The starting design is a 124-residue nanobody modelled against small ribosomal subunit protein bS6 from an unclassified Candidatus Omnitrophota bacterium. It sits mainly on the target's β-strands. All structures here are computed, and the effect of each sequence change is inferred from those predictions rather than measured.

Target: MKTENYEAMFIIKPDLEAGEKKKAIDLISDAITKDGGSIKDSAEWGKHRLAYKIKRFNDGLYILTHFNMPKDKVDKIKKIYNLNENILKTLIIIDENVTPSPQKTI

Starting design: QVQLVESGGSLVQPGGSLRLSCAASGRTFGISVMGWFRQAPGKEREFVAAILPRYGLTNYADSAKGRFTLSRDNTKNTVYLQMNSLKPDDTAVYYCAAKSSGSRSFSEADFDYWGQGTQVTVSS

Modelled complex:
């Protein structure tokens, strides 16, 4: 099955204790890798105000992840993320890089 | 393939305000991070602020927190740096920069595209 490059923004509850935060982050990565994906990078962008209230929260912890995954598995991981009480929102888009990162200056 | 053009640099008095603009053109849809660096005379270029234009998320260097606000207008492919409470130490050439990587590393070497710079001078 054909794979594709994705960018995802995950927003998790901003007030999770360290153990619950780790579990949420691990679930994000495990859902991808268990279905044949690989994570290119993942970075916490920190706590930020939400554009609108989600599950009574005004803020969220933002995690930006780039990954490769079989196209036919993306809906499966979306369902997994939607069912997790600690993940407030998931946005996944195809990652169409303008310049792949191997050369910083030419 | 991506061009960045800064504008808005000027001479201002201490305590004053200034708004810098950076317009992006070309193949901008692949840009994940846009930001501002500055270089004072005789110093290395240093990070000021970054934004994820797609999401509106910002990150600031400690020297900028509370005084500078980074925002964007995606209909114009433009980011803005609103600088308030300006101090003589803010005098520098301000550069717009962009990268396709979404990493939260703000080293100068991580940015792929650079503008020409715009001079900001804070002097009485």
């Amino acid at each position: 099955m054909k794979t594709e490059n994705y960018e995802a923004m995950f927003i998790i509850k901003p007030d999770l204790e360290a153990g619950e935060k780790k579990k949420a982050i691990d679930l994000i990565s495990d859902a991808i890798t268990k279905d044949g994906g690989s994570i290119k990078d993942s970075a916490e962008w920190g706590k930020h105000r939400l554009a609108y209230k989600i599950k009574r929260f005004n803020d969220g912890l933002y995690i930006l992840t780039h990954f490769n995954m079989p196209k036919d598995k993306v809906d499966k991981i979306k369902k997994i993320y939607n069912l997790n009480e600690n993940i407030l929102k998931t946005l996944i888009i195809i990652d169409e890089n303008v310049t792949p990162s191997p050369q910083k200056t030419i | 393939q991506v061009q960045l053009v800064e504008s808005g640099g000027s001479l201002v008095q201490p305590g004053g305000s200034l708004r810098l603009s950076c317009a992006a053109s070309g193949r901008t849809f692949g840009i994940s991070v846009m930001g501002w660096f500055r270089q004072a005379p005789g110093k290395e270029r240093e990070f000021v602020a970054a934004i994820l234009p797609r999401y509106g998320l910002t990150n600031y260097a400690d020297s900028a927190k509370g005084r500078f606000t980074l925002s964007r207008d995606n209909t114009k492919n433009t980011v803005y740096l609103q600088m308030n409470s300006l101090k003589p130490d803010d005098t520098a050439v301000y550069y717009c920069a962009a990268k396709s990587s979404g990493s939260r590393s703000f080293s100068e070497a991580d940015f792929d595209y650079w503008g020409q710079g715009t001079q900001v001078t804070v002097s009485s």

Numbering is sequential along each chain, not an antibody scheme. In CDR2, the binder's R54 and Y55 meet target E7, while L57 lies against target H48 and Y62. Binder V33, L52, N59, G102, R104 and F106 gather around target W45, and F29 in CDR1 rests on target E96. Every swap is in the binder, and the residues it touches belong to the target. Each design is compared with the parent, the best design up to that point.

R54Y replaces a CDR2 arginine that forms a salt bridge with target E7 and packs against I93. Next to the parent, this variant is predicted to bind about equally well, and the parent stays. Y54 keeps I93 but loses the bridge, and the pose shifts: binder N59 gains a hydrogen bond to the target W45 backbone, while binder R104 leaves W45. These changes may offset one another.

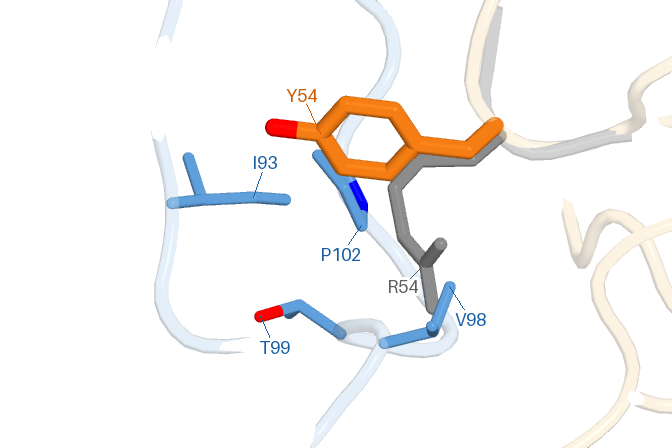
R54Y near target I93, V98, T99 and P102, with the old binder laid onto the new pose, the old side chain gray, the new one orange and target residues blue. The close-ups each come from a single predicted structure, whose polar contacts are dashed; the text follows the consensus of the predictions, so the two can differ.

T58A trims a CDR2 threonine that only grazes target H48. The model flags this design as probably far tighter than the parent, and it becomes the new parent. A58 itself hardly reaches W45 or H48, but its neighbours engage. Binder L57 and N59 gain hydrogen bonds with target W45, and N59 another with H48, although binder G102 loses its bond to W45. The smaller side chain may let CDR2 settle against the target strand.

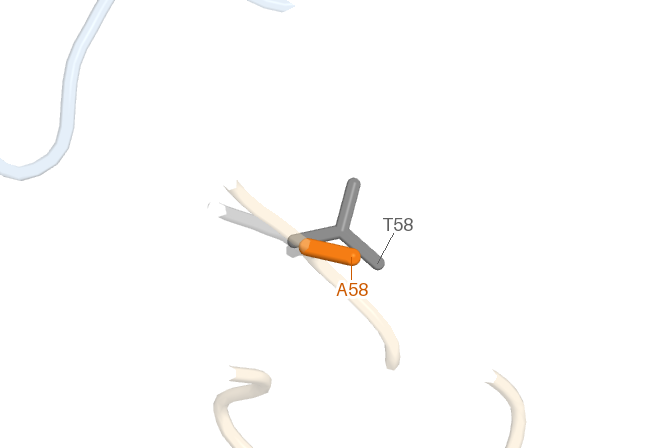
T58A, with no target residue close enough to be drawn.

G102P changes a CDR3 glycine in faint contact with target D41, W45, L64 and H66. Relative to the parent, predicted binding deteriorates, and the swap is dropped. The proline packs against D41, L64 and H66, so the added contact does not explain the result. Its restricted backbone may suit this version of the loop poorly.

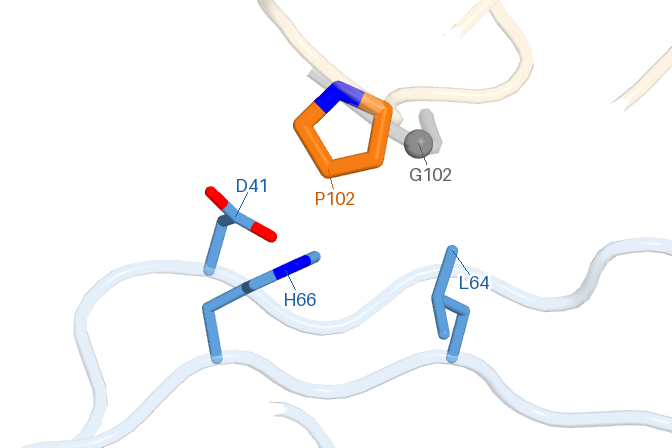
G102P beside target D41, L64 and H66.

V33F+R54F+R104W puts an aromatic residue in each CDR. In the parent, V33 rests on target W45, R54 meets E7 and I93, and R104 brushes A43 and E44. The variant is predicted to bind much worse and is set aside. The model cannot place it reliably. Crowding by the rings is plausible, but no single swap can be blamed.

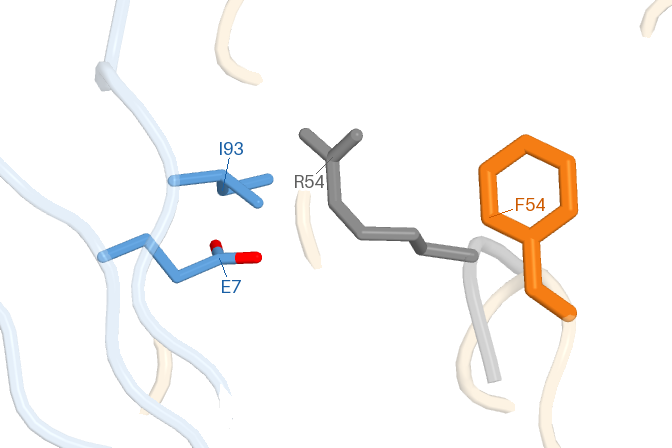
R54F near target E7 and I93, with the variant laid onto the earlier design's pose.

S32K+G102P+R104P alters three lightly engaged residues. S32 in CDR1 is close to target E7, H66 and N97, G102 to D41, W45, L64 and H66, and R104 to A43 and E44. The design is probably tighter than the parent in the model, and all three swaps carry forward. K32 forms salt bridges with target E7 and D95 and packs against N97. P102 lies on H66 and makes a backbone hydrogen bond to W45, and P104 covers A43 and W45, while binder L57 loses its hold on W45. Since G102P alone was unfavorable, its effect may depend on its companions, or they may outweigh it.

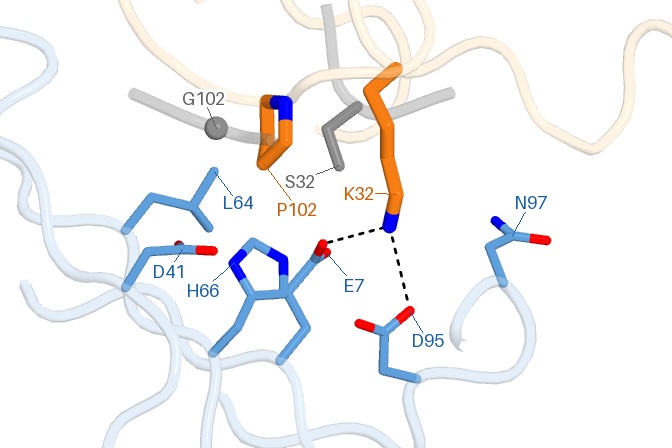
S32K and G102P with target E7, D41, L64, H66, D95 and N97.

L52V shortens a CDR2 leucine that spans target W45 and L64. Predicted binding weakens, so leucine stays. V52 reaches only W45, and binder N59 loses its bond to the W45 backbone, although L57 regains contact with that residue. Valine is probably too short to fill this hydrophobic space.

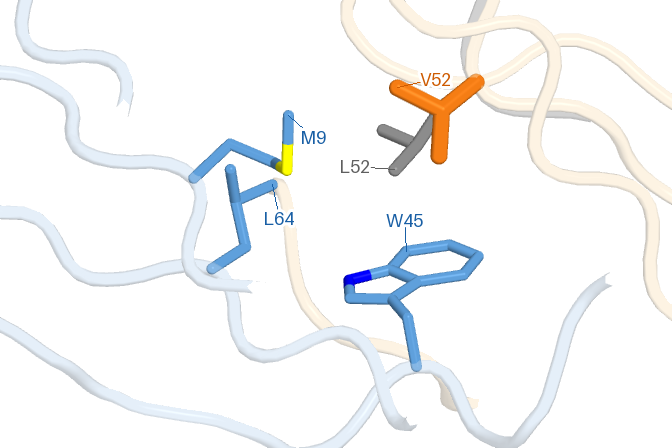
L52V among target M9, W45 and L64.

P104R restores arginine where the CDR3 proline packs against target A43 and W45. This variant is expected to bind worse than the parent and is not kept. R104 only skims A43 and E44. Binder P102 loses its bond to W45 and picks up D41, while L57 returns to W45. This reversion isolates a benefit of P104, which probably both covers the tryptophan and shapes the loop for hydrogen bonding.

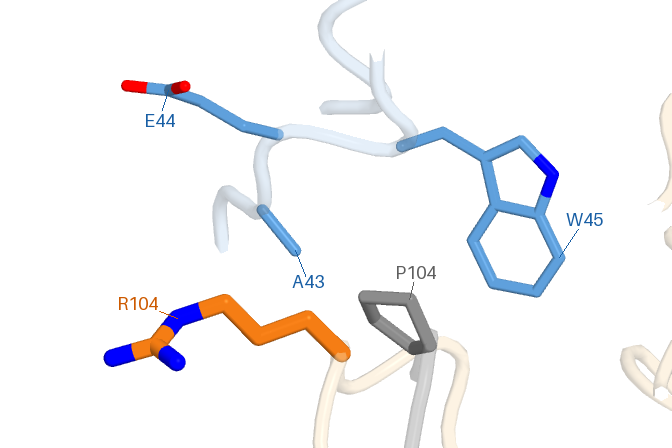
P104R beside target A43, E44 and W45.

L57Y enlarges the CDR2 leucine lying against target H48 and Y62. The prediction marks it as probably far looser than the parent, and it is discarded. Y57 keeps both partners and adds M9, so the contacts do not account for the loss. A flat, bulky ring may fit here less well than a branched aliphatic chain.

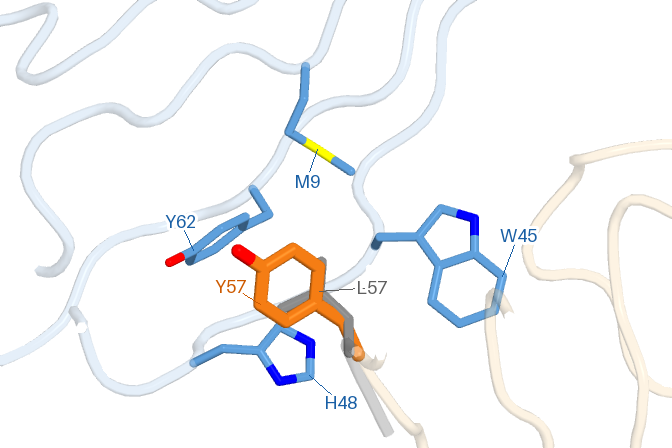
L57Y among target M9, W45, H48 and Y62.

R54S+Y55R+F106W changes both loops. R54 meets target E7 and I93, Y55 hydrogen-bonds to E7 and packs against E7, M9 and L64, and F106 rests on W45. Predicted binding deteriorates sharply, and the parent stands. No dependable pose emerges. Replacing both CDR2 partners of E7 may be responsible, but F106W cannot be excluded.

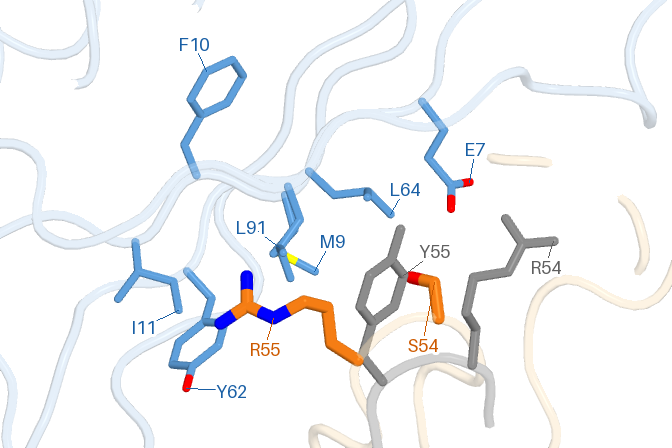
Y55R and R54S near target E7, M9, F10, I11, Y62, L64 and L91, with the variant laid onto the earlier design's pose.

P53L replaces a CDR2 proline that has no lasting contact with the target. The variant is predicted to bind better and becomes the parent. L53 makes no consistent contact either, but binder L57 now packs against target W45, and binder P102 against L64. K32 loses its bridges to target E7 and D95. The effect is presumably indirect, with a less constrained loop allowing better hydrophobic packing.

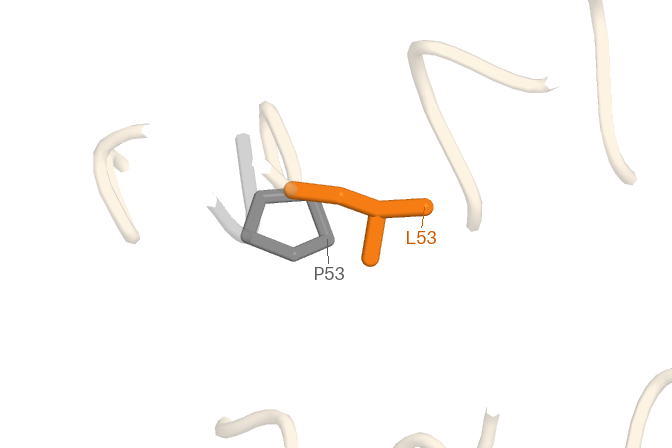
P53L, with no target residue near enough to be shown.

R27N changes a CDR1 arginine that does not regularly touch the target. Its modelled binding is probably indistinguishable from that of the parent, which is retained. N27 also stays clear of the interface, which likely explains why losing the charge matters little.

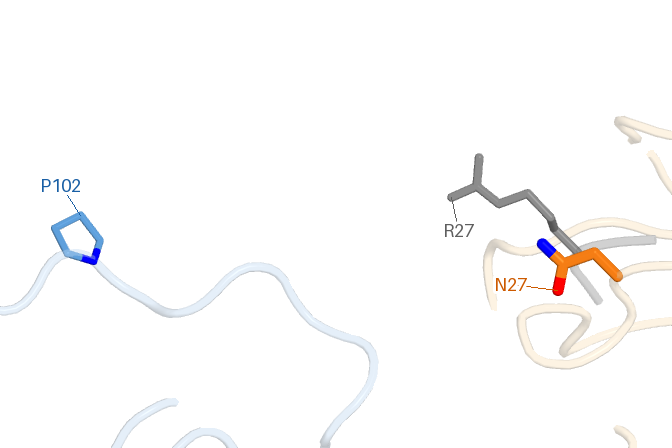
R27N near the target's P102.

Y55F+L57P+A58Y reworks CDR2. Y55 contacts target E7, M9 and L64, L57 now covers M9, W45, H48 and Y62, and A58 grazes H48. Relative to the parent, predicted binding falls steeply, and none of the swaps is kept. F55 spreads onto A8, L91 and I93 but has no hydroxyl for E7. P57 keeps the leucine's partners, Y58 makes a backbone bond to H48, and K32 recovers its bridges, while binder N59 loses its bond to H48. The lost side-chain hydrogen bonds or a distorted loop could outweigh the wider packing.

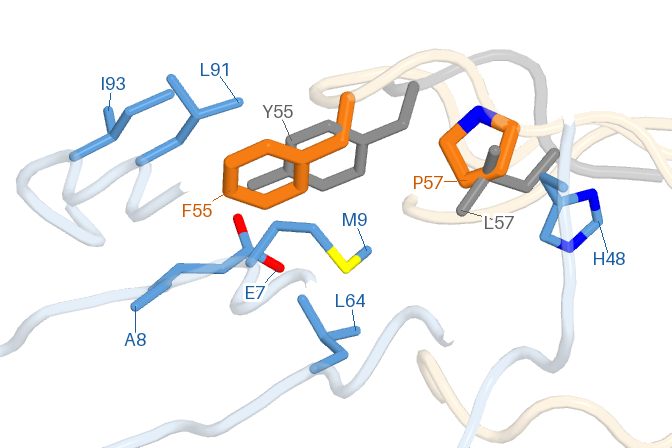
Y55F and L57P with target E7, A8, M9, H48, L64, L91 and I93.

K32R+L52M+Y55N alters K32 on target N97, L52 on W45 and L64, and Y55 on E7, M9 and L64. The variant is expected to bind much worse than the parent and is dropped. R32 adds a bridge to E7 and M52 keeps the leucine's contacts, but N55 scarcely reaches M9, and binder L57 leaves W45. Loss of the tyrosine is the likeliest cause, though it is not isolated here.

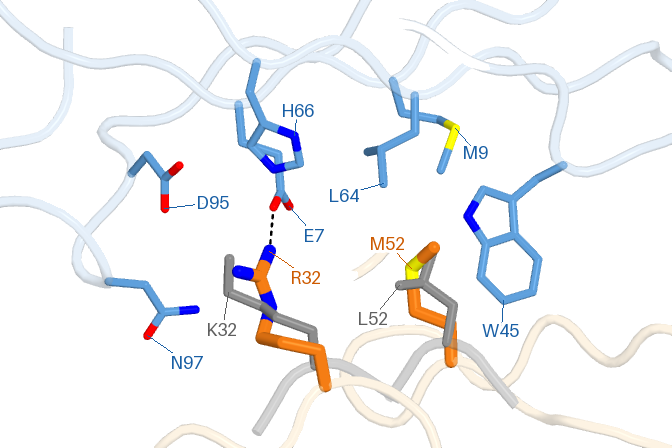
K32R and L52M with target E7, M9, W45, L64, H66, D95 and N97.

R54N+Y55D+P104Y replaces R54 at target E7 and I93, Y55 at E7, M9 and L64, and P104 at A43 and W45. The model flags it as probably far looser, leaving the parent in place. Its position on the target is uncertain. Removing a positive charge and adding a negative one near E7 should be unfavorable, and losing P104 may add to the cost.

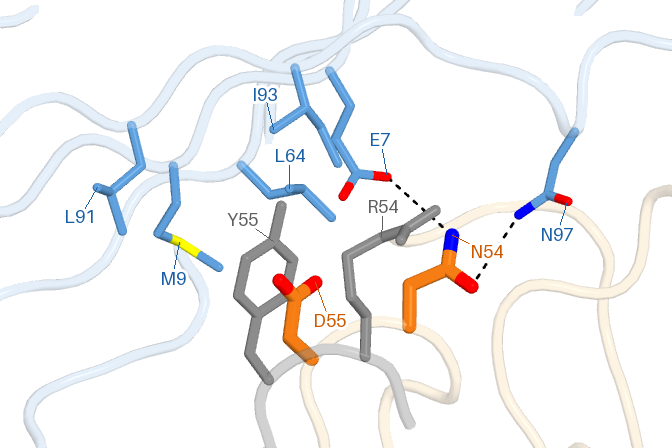
Y55D and R54N near target E7, M9, L64, L91, I93 and N97.

Y55D alone replaces the tyrosine that bonds to target E7 and covers M9 and L64. Predicted binding deteriorates greatly, so tyrosine stays. D55 still touches M9 but brings its negative charge close to E7. Binder R54 packs closer to E7, and binder P102 loses L64. Charge repulsion probably compounds the loss of the ring and its hydrogen bond.

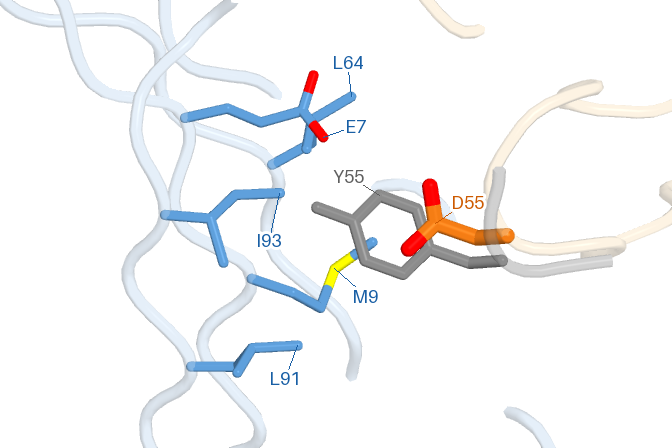
Y55D among target E7, M9, L64, L91 and I93.

L57K+S103D+P104T changes L57 on target M9, W45, H48 and Y62, S103 at the edge of W45, and P104 on A43 and W45. The variant is predicted to bind worse than the parent and is not adopted. K57 keeps H48 and Y62 and hydrogen-bonds to W45 and the R49 backbone, but loses its packing on M9 and W45. D103 stays peripheral, T104 loses A43, and binder P102 loses its bond to W45. K32 regains its bridges, and R54 makes a backbone bond with target K104. These polar gains apparently fail to make up for the losses.

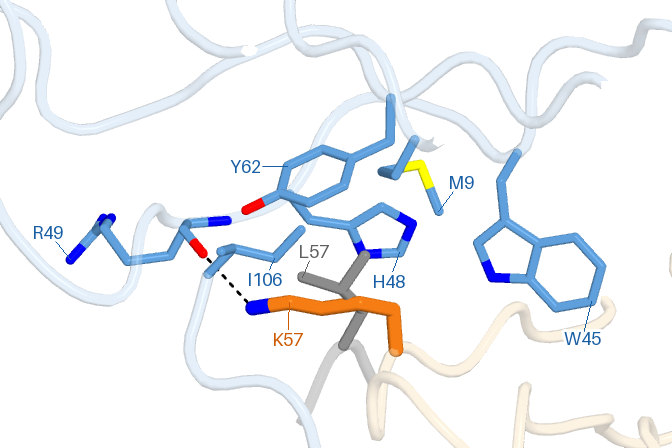
L57K with target M9, W45, H48, R49, Y62 and I106.

L52I+L57W+P102N replaces three neighbours of target W45. L52 also touches L64, L57 touches M9, H48 and Y62, and P102 touches L64 and H66. The design is probably far looser in the model and is set aside. It yields no trustworthy pose. A poorly fitting ring at 57 would agree with L57Y, but the three effects cannot be separated.

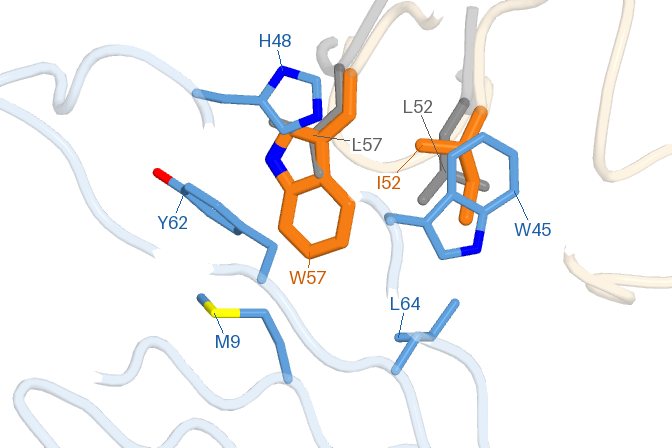
L57W and L52I near target M9, W45, H48, Y62 and L64.

P102A removes the CDR3 proline that packs against target L64 and H66 and bonds to W45 through its backbone. Predicted binding persists essentially unchanged, and the parent is kept. A102 loses the packing but preserves the hydrogen bond, suggesting that the backbone matters more here than the ring.

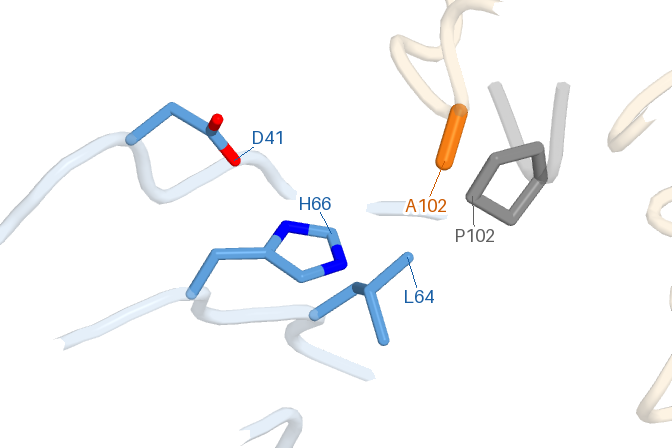
P102A beside target D41, L64 and H66.

L57H puts a polar ring in place of the leucine on target M9, W45, H48 and Y62. Next to the parent, the variant is predicted to bind much worse, and leucine stays. H57 holds only H48 and Y62, and binder K32 regains its bridge to target D95. As with tyrosine, a flat ring with polar atoms seems a poor match for this largely hydrophobic site.

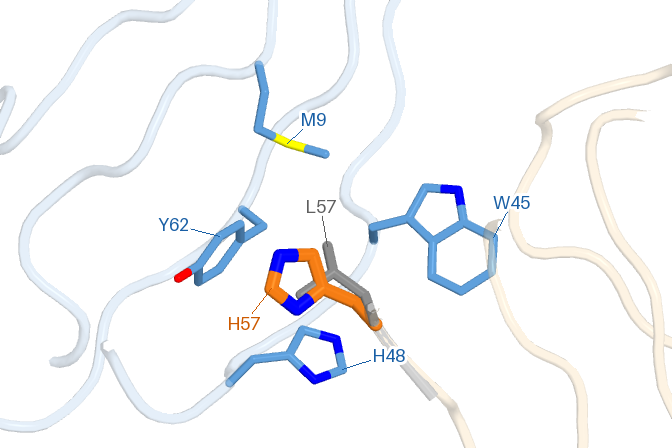
L57H among target M9, W45, H48 and Y62.

The best design overall carries S32K+P53L+T58A+G102P+R104P. It has a confidently modelled interface and is predicted to bind far better than the start.

Final design: QVQLVESGGSLVQPGGSLRLSCAASGRTFGIKVMGWFRQAPGKEREFVAAILLRYGLANYADSAKGRFTLSRDNTKNTVYLQMNSLKPDDTAVYYCAAKSSPSPSFSEADFDYWGQGTQVTVSS

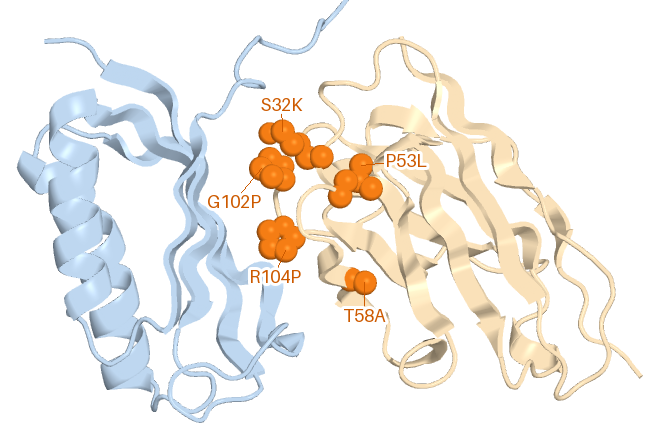
The final complex, with the target pale blue, the binder pale orange and side chains that differ from the start as orange spheres.

The predictions favor a binder that surrounds target W45 and covers the neighbouring M9, L64, H48 and Y62. CDR2 carries much of this interface. Leucine is preferred at 52 to span W45 and L64, and at 57 to lie across M9, W45, H48 and Y62. Tyrosine at 55 supplies both a ring for the hydrophobic surface and a hydroxyl for target E7. N59 hydrogen-bonds to the W45 backbone and H48, apparently helped by a small alanine at 58, and leucine is favored over proline at 53 despite making no regular contact. In CDR3, the model prefers proline at 104 against target A43 and W45, with proline or alanine at 102 offering a backbone bond. V33 and F106 complete the packing around W45, though neither is varied alone.

Salt bridges appear less decisive, since position 54 tolerates tyrosine in the starting design and K32's bridges come and go without tracking predicted binding. The predictions argue against a negative charge at 55 beside target E7, an aromatic ring at 57, a shorter side chain at 52, and giving up hydrophobic fit for extra polar contacts.